# Side-chain replacements in a minibinder against adenosylcobinamide kinase

The starting design is a helical minibinder of 67 residues, modelled with its second and third helices lying against adenosylcobinamide kinase from Bacillota.

Target sequence: MITLVTGGSGSGKSAYAEDVLTGFGDCERIYIATMYPFDEESKKRVERHRRMRAEKKFATIECYTGLKHVQVPKGACVLLECLSNLTANEMFQEDGAKERTVEAVLEGIASLEAQAAELVIVTNEIFSDGIEYDEETRRYQSYLGEINRETARRACQVTEVVYGIPLIYKSRTDKEDRMGETDHETE

Starting design: NEYKKLFNKEFGGEDEKSLKIAKKVYKRFMRSDPFLRDVLGEEGVKKAFKNHLDTVAENIDKLKKKF

The two are predicted to dock like this:
């Protein structure tokens, strides 16, 4: 099942996503890191965060492109952070999917969904900021927007974190209601 | 316009600081509305907005500390 977490930089979305994942209980916890550490300071930050997550029993997999090739233990609880970095990597890194970025990312999400018991995905803000950008930036926003929309459609929960407050737009109860009545009721 | 009616019903008698905070969160929801209509459909967005208002009201004191 997929939980999609959105929000701005500094919104508390990463902390919320970790809380959601640890709340699933004693499944094997996998963190998929998508941000490439380009310099020595970034490498030190990544290692610090890896150690902090290990204390919560997360194992870290680094994936910058080619998400469909990632293997996780069957029934793992997976935290994918984040679609924004992954989309940029696929568009702009030499080994990225380029014009096939949307398909490549969505195939990776489908692959993880098939392997994981629970999949929590972090993404950027889901709205336009109204700022005019150059063509390449607009293309990035278009690709990421489509990825966010398709992921939200597949998700059983969609939450935006605003000022540390989770605002649930789509909940697991809503999905259950759409699937119909429980088996215990008679007609 | 229908959203504005629901917002005013929930927050129309609130103090100035609470109303200011609620308006900021309302404006963020309005920017997300086209995305949410595409994902949830029209009835789903109305439900999400009502839940959104309730969540803001429940957390207004916490939000005041952050503003």
């Amino acid at each position: 099942m997929i939980t999609l977490v959105t929000g701005g930089s500094g919104s508390g979305k990463s902390a919320y996503a970790e809380d959601v994942l640890t709340g699933f209980g004693d499944c094997e916890r996998i963190y998929i890191a998508t941000m490439y550490p380009f310099d020595e300071e970034s490498k030190k930050r990544v290692e610090r965060h890896r150690r902090m997550r290990a204390e919560k029993k997360f194992a870290t997999i680094e994936c910058y492109t080619g998400l469909k090739h990632v293997q996780v233990p069957k029934g793992a609880c997976v935290l994918l952070e984040c679609l924004s970095n992954l989309t940029a990597n696929e568009m702009f890194q030499e080994d990225g999917a380029k014009e096939r970025t949307v398909e490549a990312v969505l195939e990776g999400i489908a692959s993880l969904e098939a392997q994981a018991a629970e999949l929590v995905i972090v993404t950027n803000e889901i709205f336009s900021d109204g700022i005019e950008y150059d063509e390449e930036t607009r293309r990035y926003q278009s690709y990421l927007g489509e990825i966010n929309r398709e992921t939200a459609r597949r998700a059983c929960q969609v939450t935006e974190v605003v000022y540390g407050i989770p605002l649930i737009y789509k909940s697991r109860t809503d999905k259950e209601d759409r699937m119909g009545e429980t088996d215990h009721e008679t007609e | 316009n229908e959203y504005k009616k629901l917002f005013n019903k929930e927050f129309g008698g609130e103090d100035e600081k609470s109303l200011k905070i609620a308006k900021k969160v309302y404006k963020r929801f309005m920017r997300s509305d086209p995305f949410l209509r595409d994902v949830l459909g029209e009835e789903g967005v109305k439900k999400a907005f009502k839940n959104h208002l309730d969540t803001v009201a429940e957390n207004i004191d916490k939000l005041k500390k952050k503003f």

Binder helix 2 covers the hydrophobic target residues I126 and F127 and reaches the acidic E125 and E160 and the basic R149 and R153. Helix 3 follows the target from Y163 through I165 and L167 to Y169. Every statement about binding rests on a prediction, and the structures too are computed rather than measured.

## D38E

Binder D38, in helix 2, forms salt bridges with target R149 and R153. With glutamate in its place, predicted binding is essentially unchanged, and the starting design stays. E38 makes the same bridges, so the site appears to tolerate a longer acid.

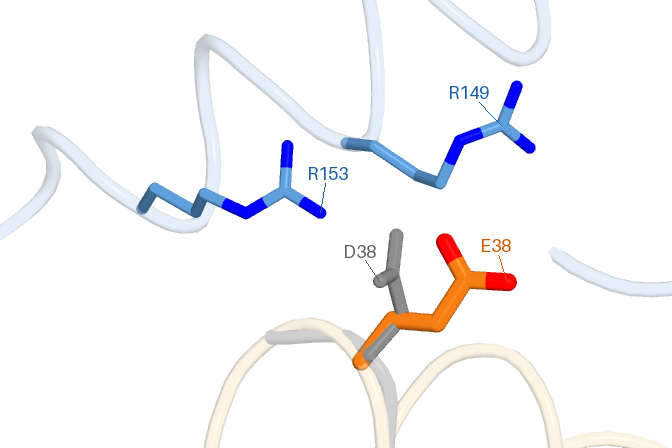
D38E beside target R149 and R153, with the old side chain gray, the new one orange and target residues blue. In every panel, a dashed line is a polar contact in that particular model; the description keeps to bonds found in a majority of the models.

## R28E

In helix 2, R28 pairs with target E125 and E160 and rests against V162. Reversing its charge is computed to be unfavorable. No reliable pose emerges, but repulsion between the new glutamate and the target's acids is a likely cause.

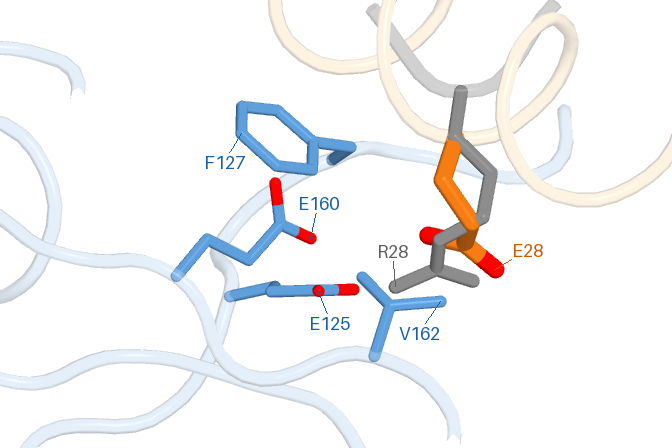
R28E with target E125, F127, E160 and V162.

## D38L

Leucine replaces the aspartate that pairs with target R149 and R153. The modelled interaction gets weaker. The binder's placement is uncertain, but since glutamate is tolerated here, the missing negative charge probably matters.

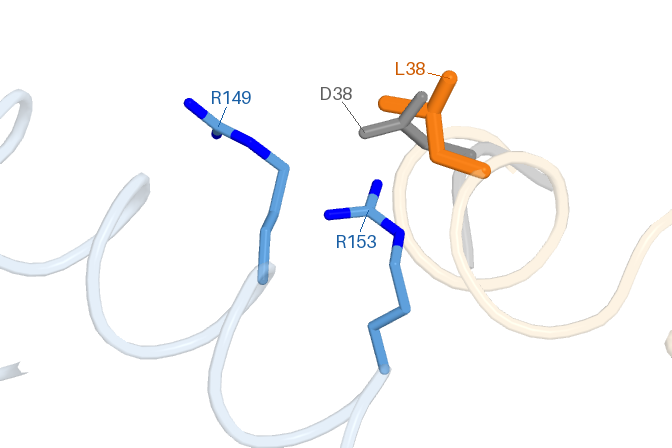
D38L with target R149 and R153.

## T55F

T55, a helix 3 residue touching target L167, becomes phenylalanine. This variant is a poorer predicted binder. It has no dependable pose, so we can only suspect that a bulky ring disturbs how the helix sits on the target strand.

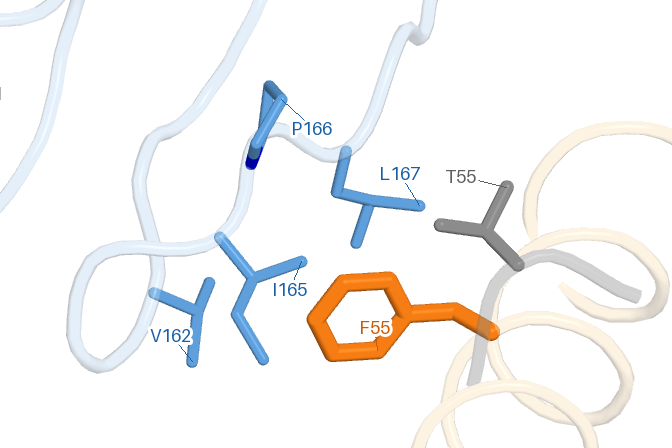
T55F near target V162, I165, P166 and L167.

## R31M, D38L and K62G

In helix 2, R31 lies against target F127 and D38 pairs with R149 and R153, while K62 in helix 3 touches target I165. With methionine, leucine and glycine in their respective places, predicted binding is greatly reduced, and the pose is unresolved. The loss exceeds that of D38L alone, suggesting a further cost from one or both of the other replacements. Glycine, for example, tends to destabilize helices.

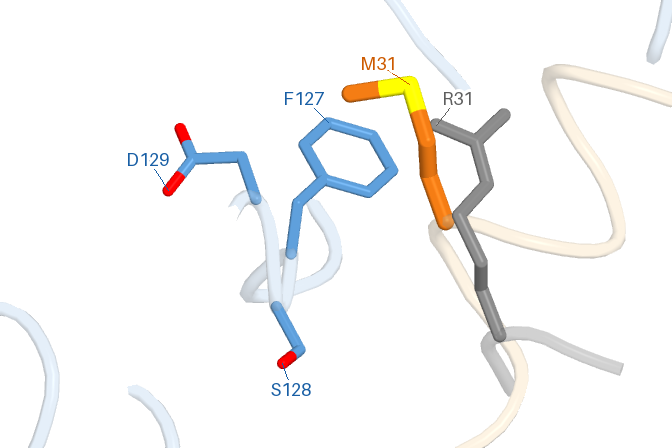
R31M with target F127, S128 and D129.

## F35R

Arginine replaces F35 of helix 2, whose ring sits among target I126, N148, R149 and A152. Predicted binding stays about level, and the replacement is not kept.

R35 touches only target R149. Binder D38 loses its salt bridges, and R31 leaves target F127. Meanwhile binder L40 and H52 reach target Y169, and H52 hydrogen-bonds to the backbone of target I168. These gains may offset the losses.

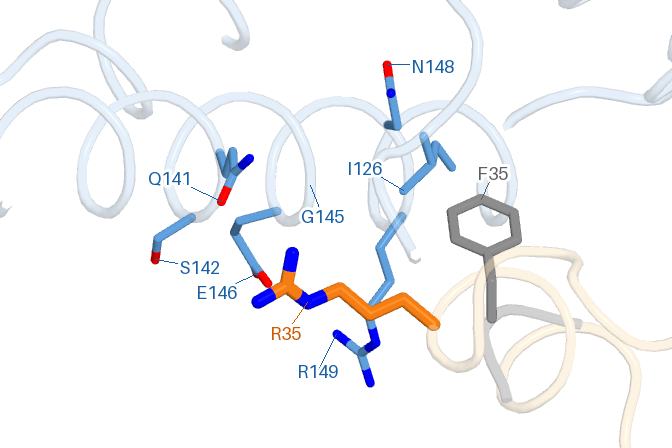
F35R amid target residues including I126, N148 and R149.

## F29Y, L36G and K66R

F29 and L36 of helix 2 both touch target Y169, while K66 of helix 3 rests on target Y163 and hydrogen-bonds to its backbone. Changing them to tyrosine, glycine and arginine is computed to be unfavorable. Glycine may cost both packing and helix stability, but the pose is uncertain and no replacement is tested alone.

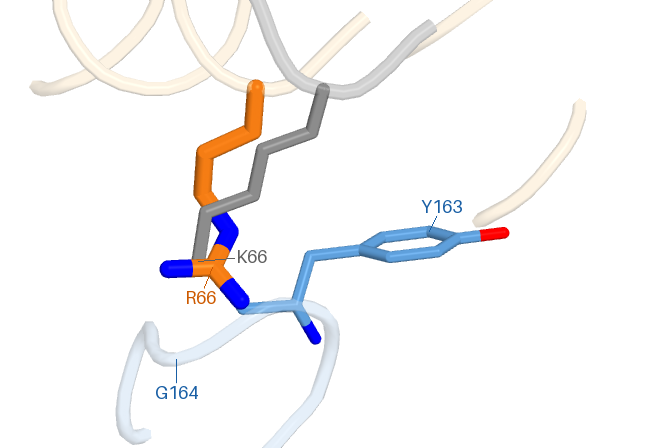
K66R beside target Y163 and G164.

## R28K, D38L and L63F

This variant alters R28, the partner of target E125 and E160, and D38, the partner of target R149 and R153. It also enlarges L63, which meets target Y163 and I165 from helix 3. The modelled interaction gets much weaker, with no trustworthy pose. D38L probably explains part of the drop, and the shorter lysine or bulkier phenylalanine may add to it.

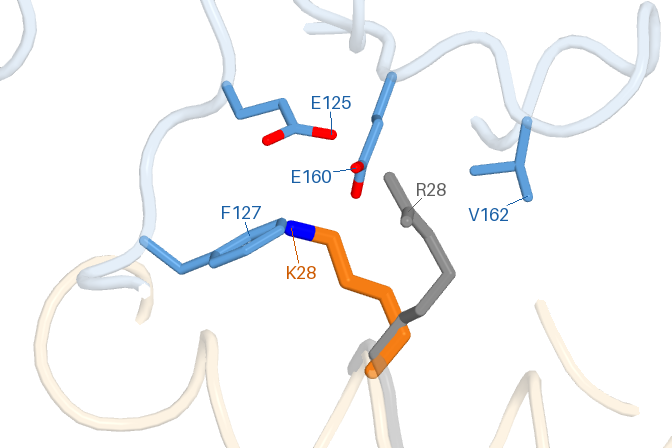
R28K, laid onto the earlier design's pose, with target E125, F127, E160 and V162.

## S32M

The small, polar S32 in helix 2 touches target I126. With methionine there, predicted binding is improved, making this the best design so far. M32 keeps that contact and also reaches target F127 and Y169. Its flexible, nonpolar side chain likely fills space that serine leaves open.

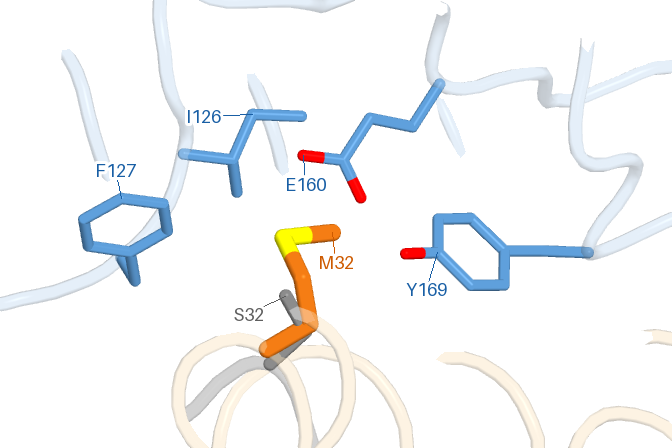
S32M with target I126, F127, E160 and Y169.

## H52T

In the design carrying S32M, H52 of helix 3 lies against target L167 and Y169. Threonine at this position gives a far better predicted binder and is carried forward.

T52 touches only target L167, while binder M32 gains contact with target E160. The smaller residue may let the helices settle more comfortably, though the contacts alone do not explain so large a gain.

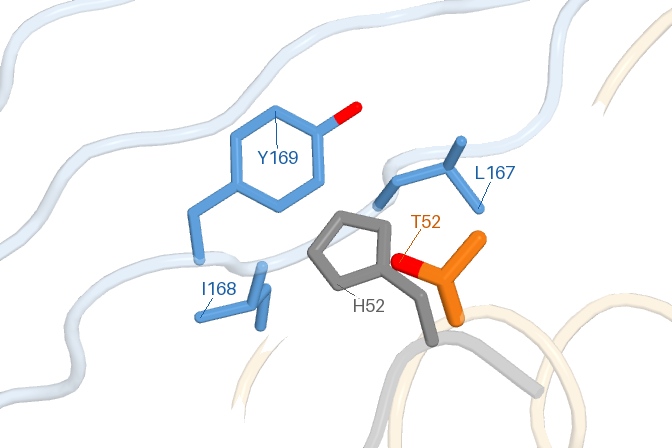
H52T beside target L167, I168 and Y169.

## A48Y, N59W and K66W

Along helix 3, A48, N59 and K66 touch target Y169, I165 and Y163, respectively. Making them all aromatic is computed to be strongly unfavorable. The binder cannot be placed reliably, perhaps because the combined bulk crowds this face of the helix.

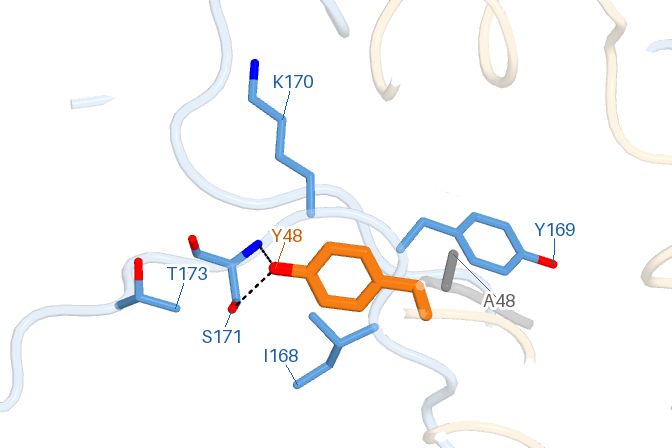
A48Y near target I168, Y169, K170, S171 and T173.

## S18D

Aspartate replaces S18, a helix 2 residue with no lasting target contact. Predicted binding is reduced. D18 also stays clear of the target, but binder K24 loses a contact with target Y163 that it has in the best design so far. The effect is presumably indirect, perhaps through the shape of the helix.

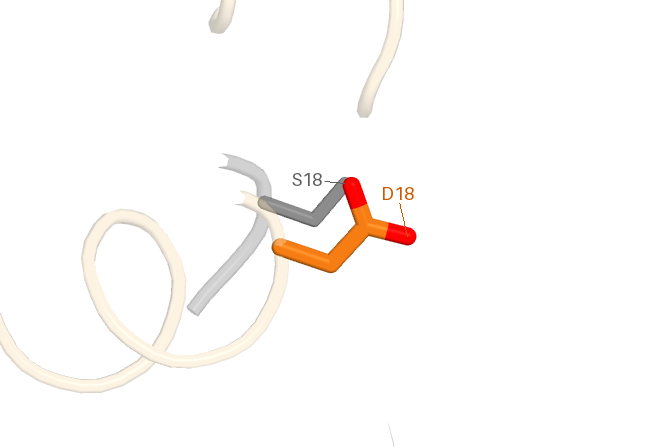
S18D, with no target residue near enough to draw.

## F35S, D38Q and T55W

Here serine replaces the F35 ring lying among target I126, N148, R149 and A152. Glutamine replaces D38, the partner of target R149 and R153, and tryptophan replaces T55 over target L167. The result is a much poorer predicted binder.

W55 spreads across target V162, I165, P166 and L167 and hydrogen-bonds to the P166 backbone. However, S35 keeps only target R149, Q38 has no lasting contact, and binder K24, R31 and M32 lose target Y163, F127 and I126, respectively. The gains on helix 3 apparently fail to repay the losses on helix 2, and tryptophan may even contribute to them.

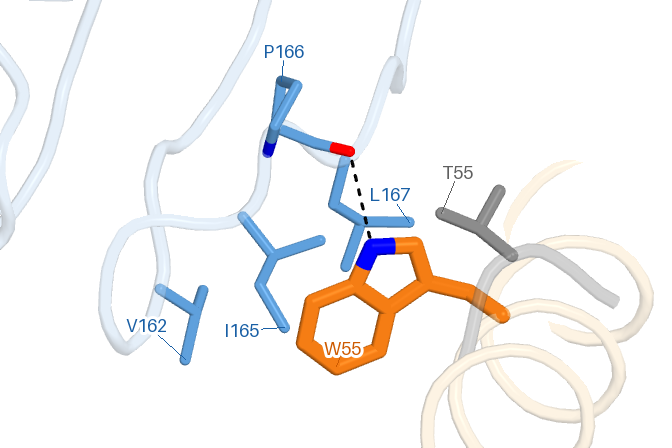
T55W with target V162, I165, P166 and L167.

## I21V

I21 in helix 2 makes no persistent contact with the target. Shortening it to valine leaves predicted binding about the same, and isoleucine is retained. V21 likewise stays off the interface, and a new contact between binder R28 and target F127 brings no evident benefit.

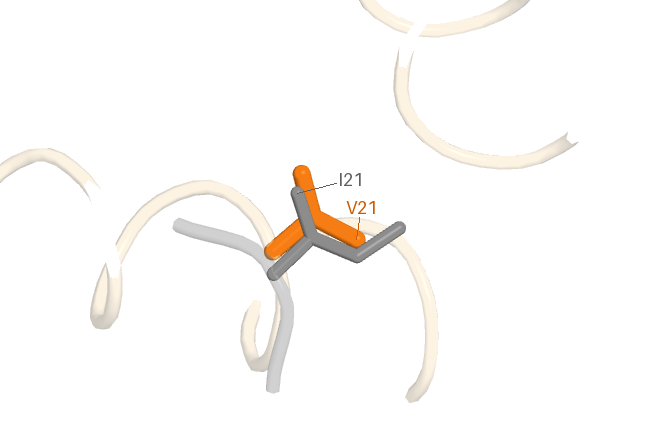
I21V, with no target residue close enough to show.

## V39Y

Tyrosine replaces V39, which nestles against target R149, A152 and R153 from helix 2. The modelled interaction gets far weaker. No reliable pose is available, but a site that suits valine plausibly lacks room for a large ring.

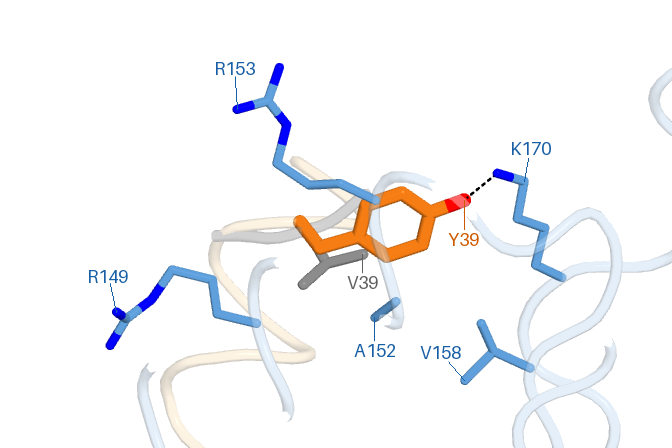
V39Y with target R149, A152, R153, V158 and K170.

## F29L, R31E and F67D

F29 and R31 of helix 2 touch target Y169 and F127, respectively, and the binder's terminal F67 touches target Y163. When they become leucine, glutamate and aspartate, predicted binding is sharply reduced.

L29 still meets target Y169, but neither new acid holds a contact. Binder R28 also loses target E125 and V162, and M32 loses target E160. Carboxylates are probably poor partners for these aromatic surfaces, although the replacements cannot be judged separately.

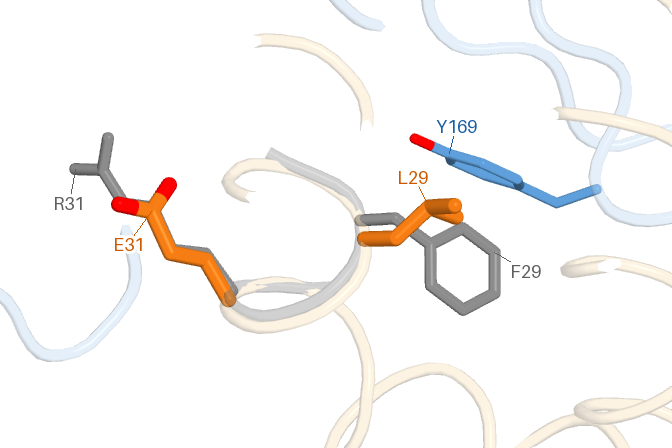
R31E and F29L with target Y169, the old binder laid onto the new pose.

## V25M, R28H and V45A

In helix 2, V25 only grazes target V162, Y163 and L167, while R28 bridges to target E125 and E160 and touches V162. V45 in helix 3 has no lasting target contact. Replacing them with methionine, histidine and alanine is computed to be favorable, and all three are kept.

M25 now rests fully against the residues that valine grazed. H28 gives up the salt bridges but hydrogen-bonds to target E160 and lies against F127 and V162, while A45 stays off the interface. Binder R31 gains a hydrogen bond to the backbone of target S128, and K24 leaves target Y163. Fuller packing with a retained polar link may explain the gain, but the credit belongs to the set.

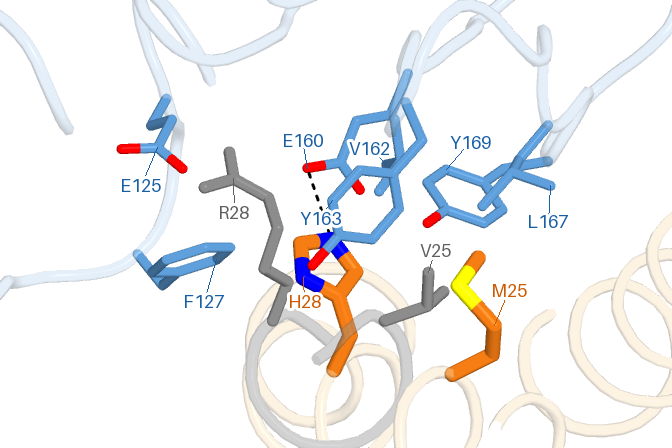
R28H and V25M among target residues including F127, E160, V162, Y163 and L167.

## The final design and what the target wants

The best design overall carries V25M, R28H, S32M, V45A and H52T, and it is a far better predicted binder than the start.

Final design: NEYKKLFNKEFGGEDEKSLKIAKKMYKHFMRMDPFLRDVLGEEGAKKAFKNTLDTVAENIDKLKKKF

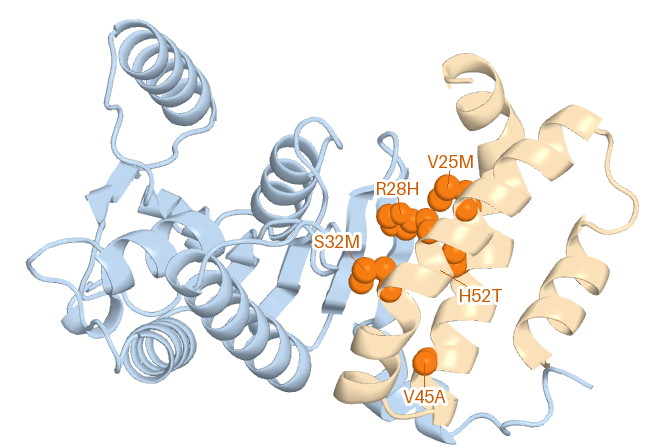
The whole final complex, with the target pale blue, the binder pale orange and side chains that differ from the start as orange spheres.

On binder helix 2, the predictions favor flexible hydrophobic side chains where there is room: methionine at 32 against target I126, F127 and Y169 and, as part of a combined change, at 25 against V162, Y163 and L167. They favor a hydrogen-bond donor at 28 for target E160, an acid at 38 for target R149 and R153, and a compact residue at 39. Binder F29, R31, F35 and L36 supply further packing, though position 35 tolerates arginine.

On helix 3, the predictions favor modest side chains over target L167, with threonine at both 52 and 55. Binder N59, K62, L63, K66 and the terminal F67 cover target I165 and Y163.

The predictions argue against an acid at binder position 28, leucine at 38, aspartate at 18 and large rings at 39 or 55. Less certainly, because the replacements come in groups, they also disfavor glycine in the contacting helices, acids facing target F127 and Y163, and added aromatic bulk along helix 3.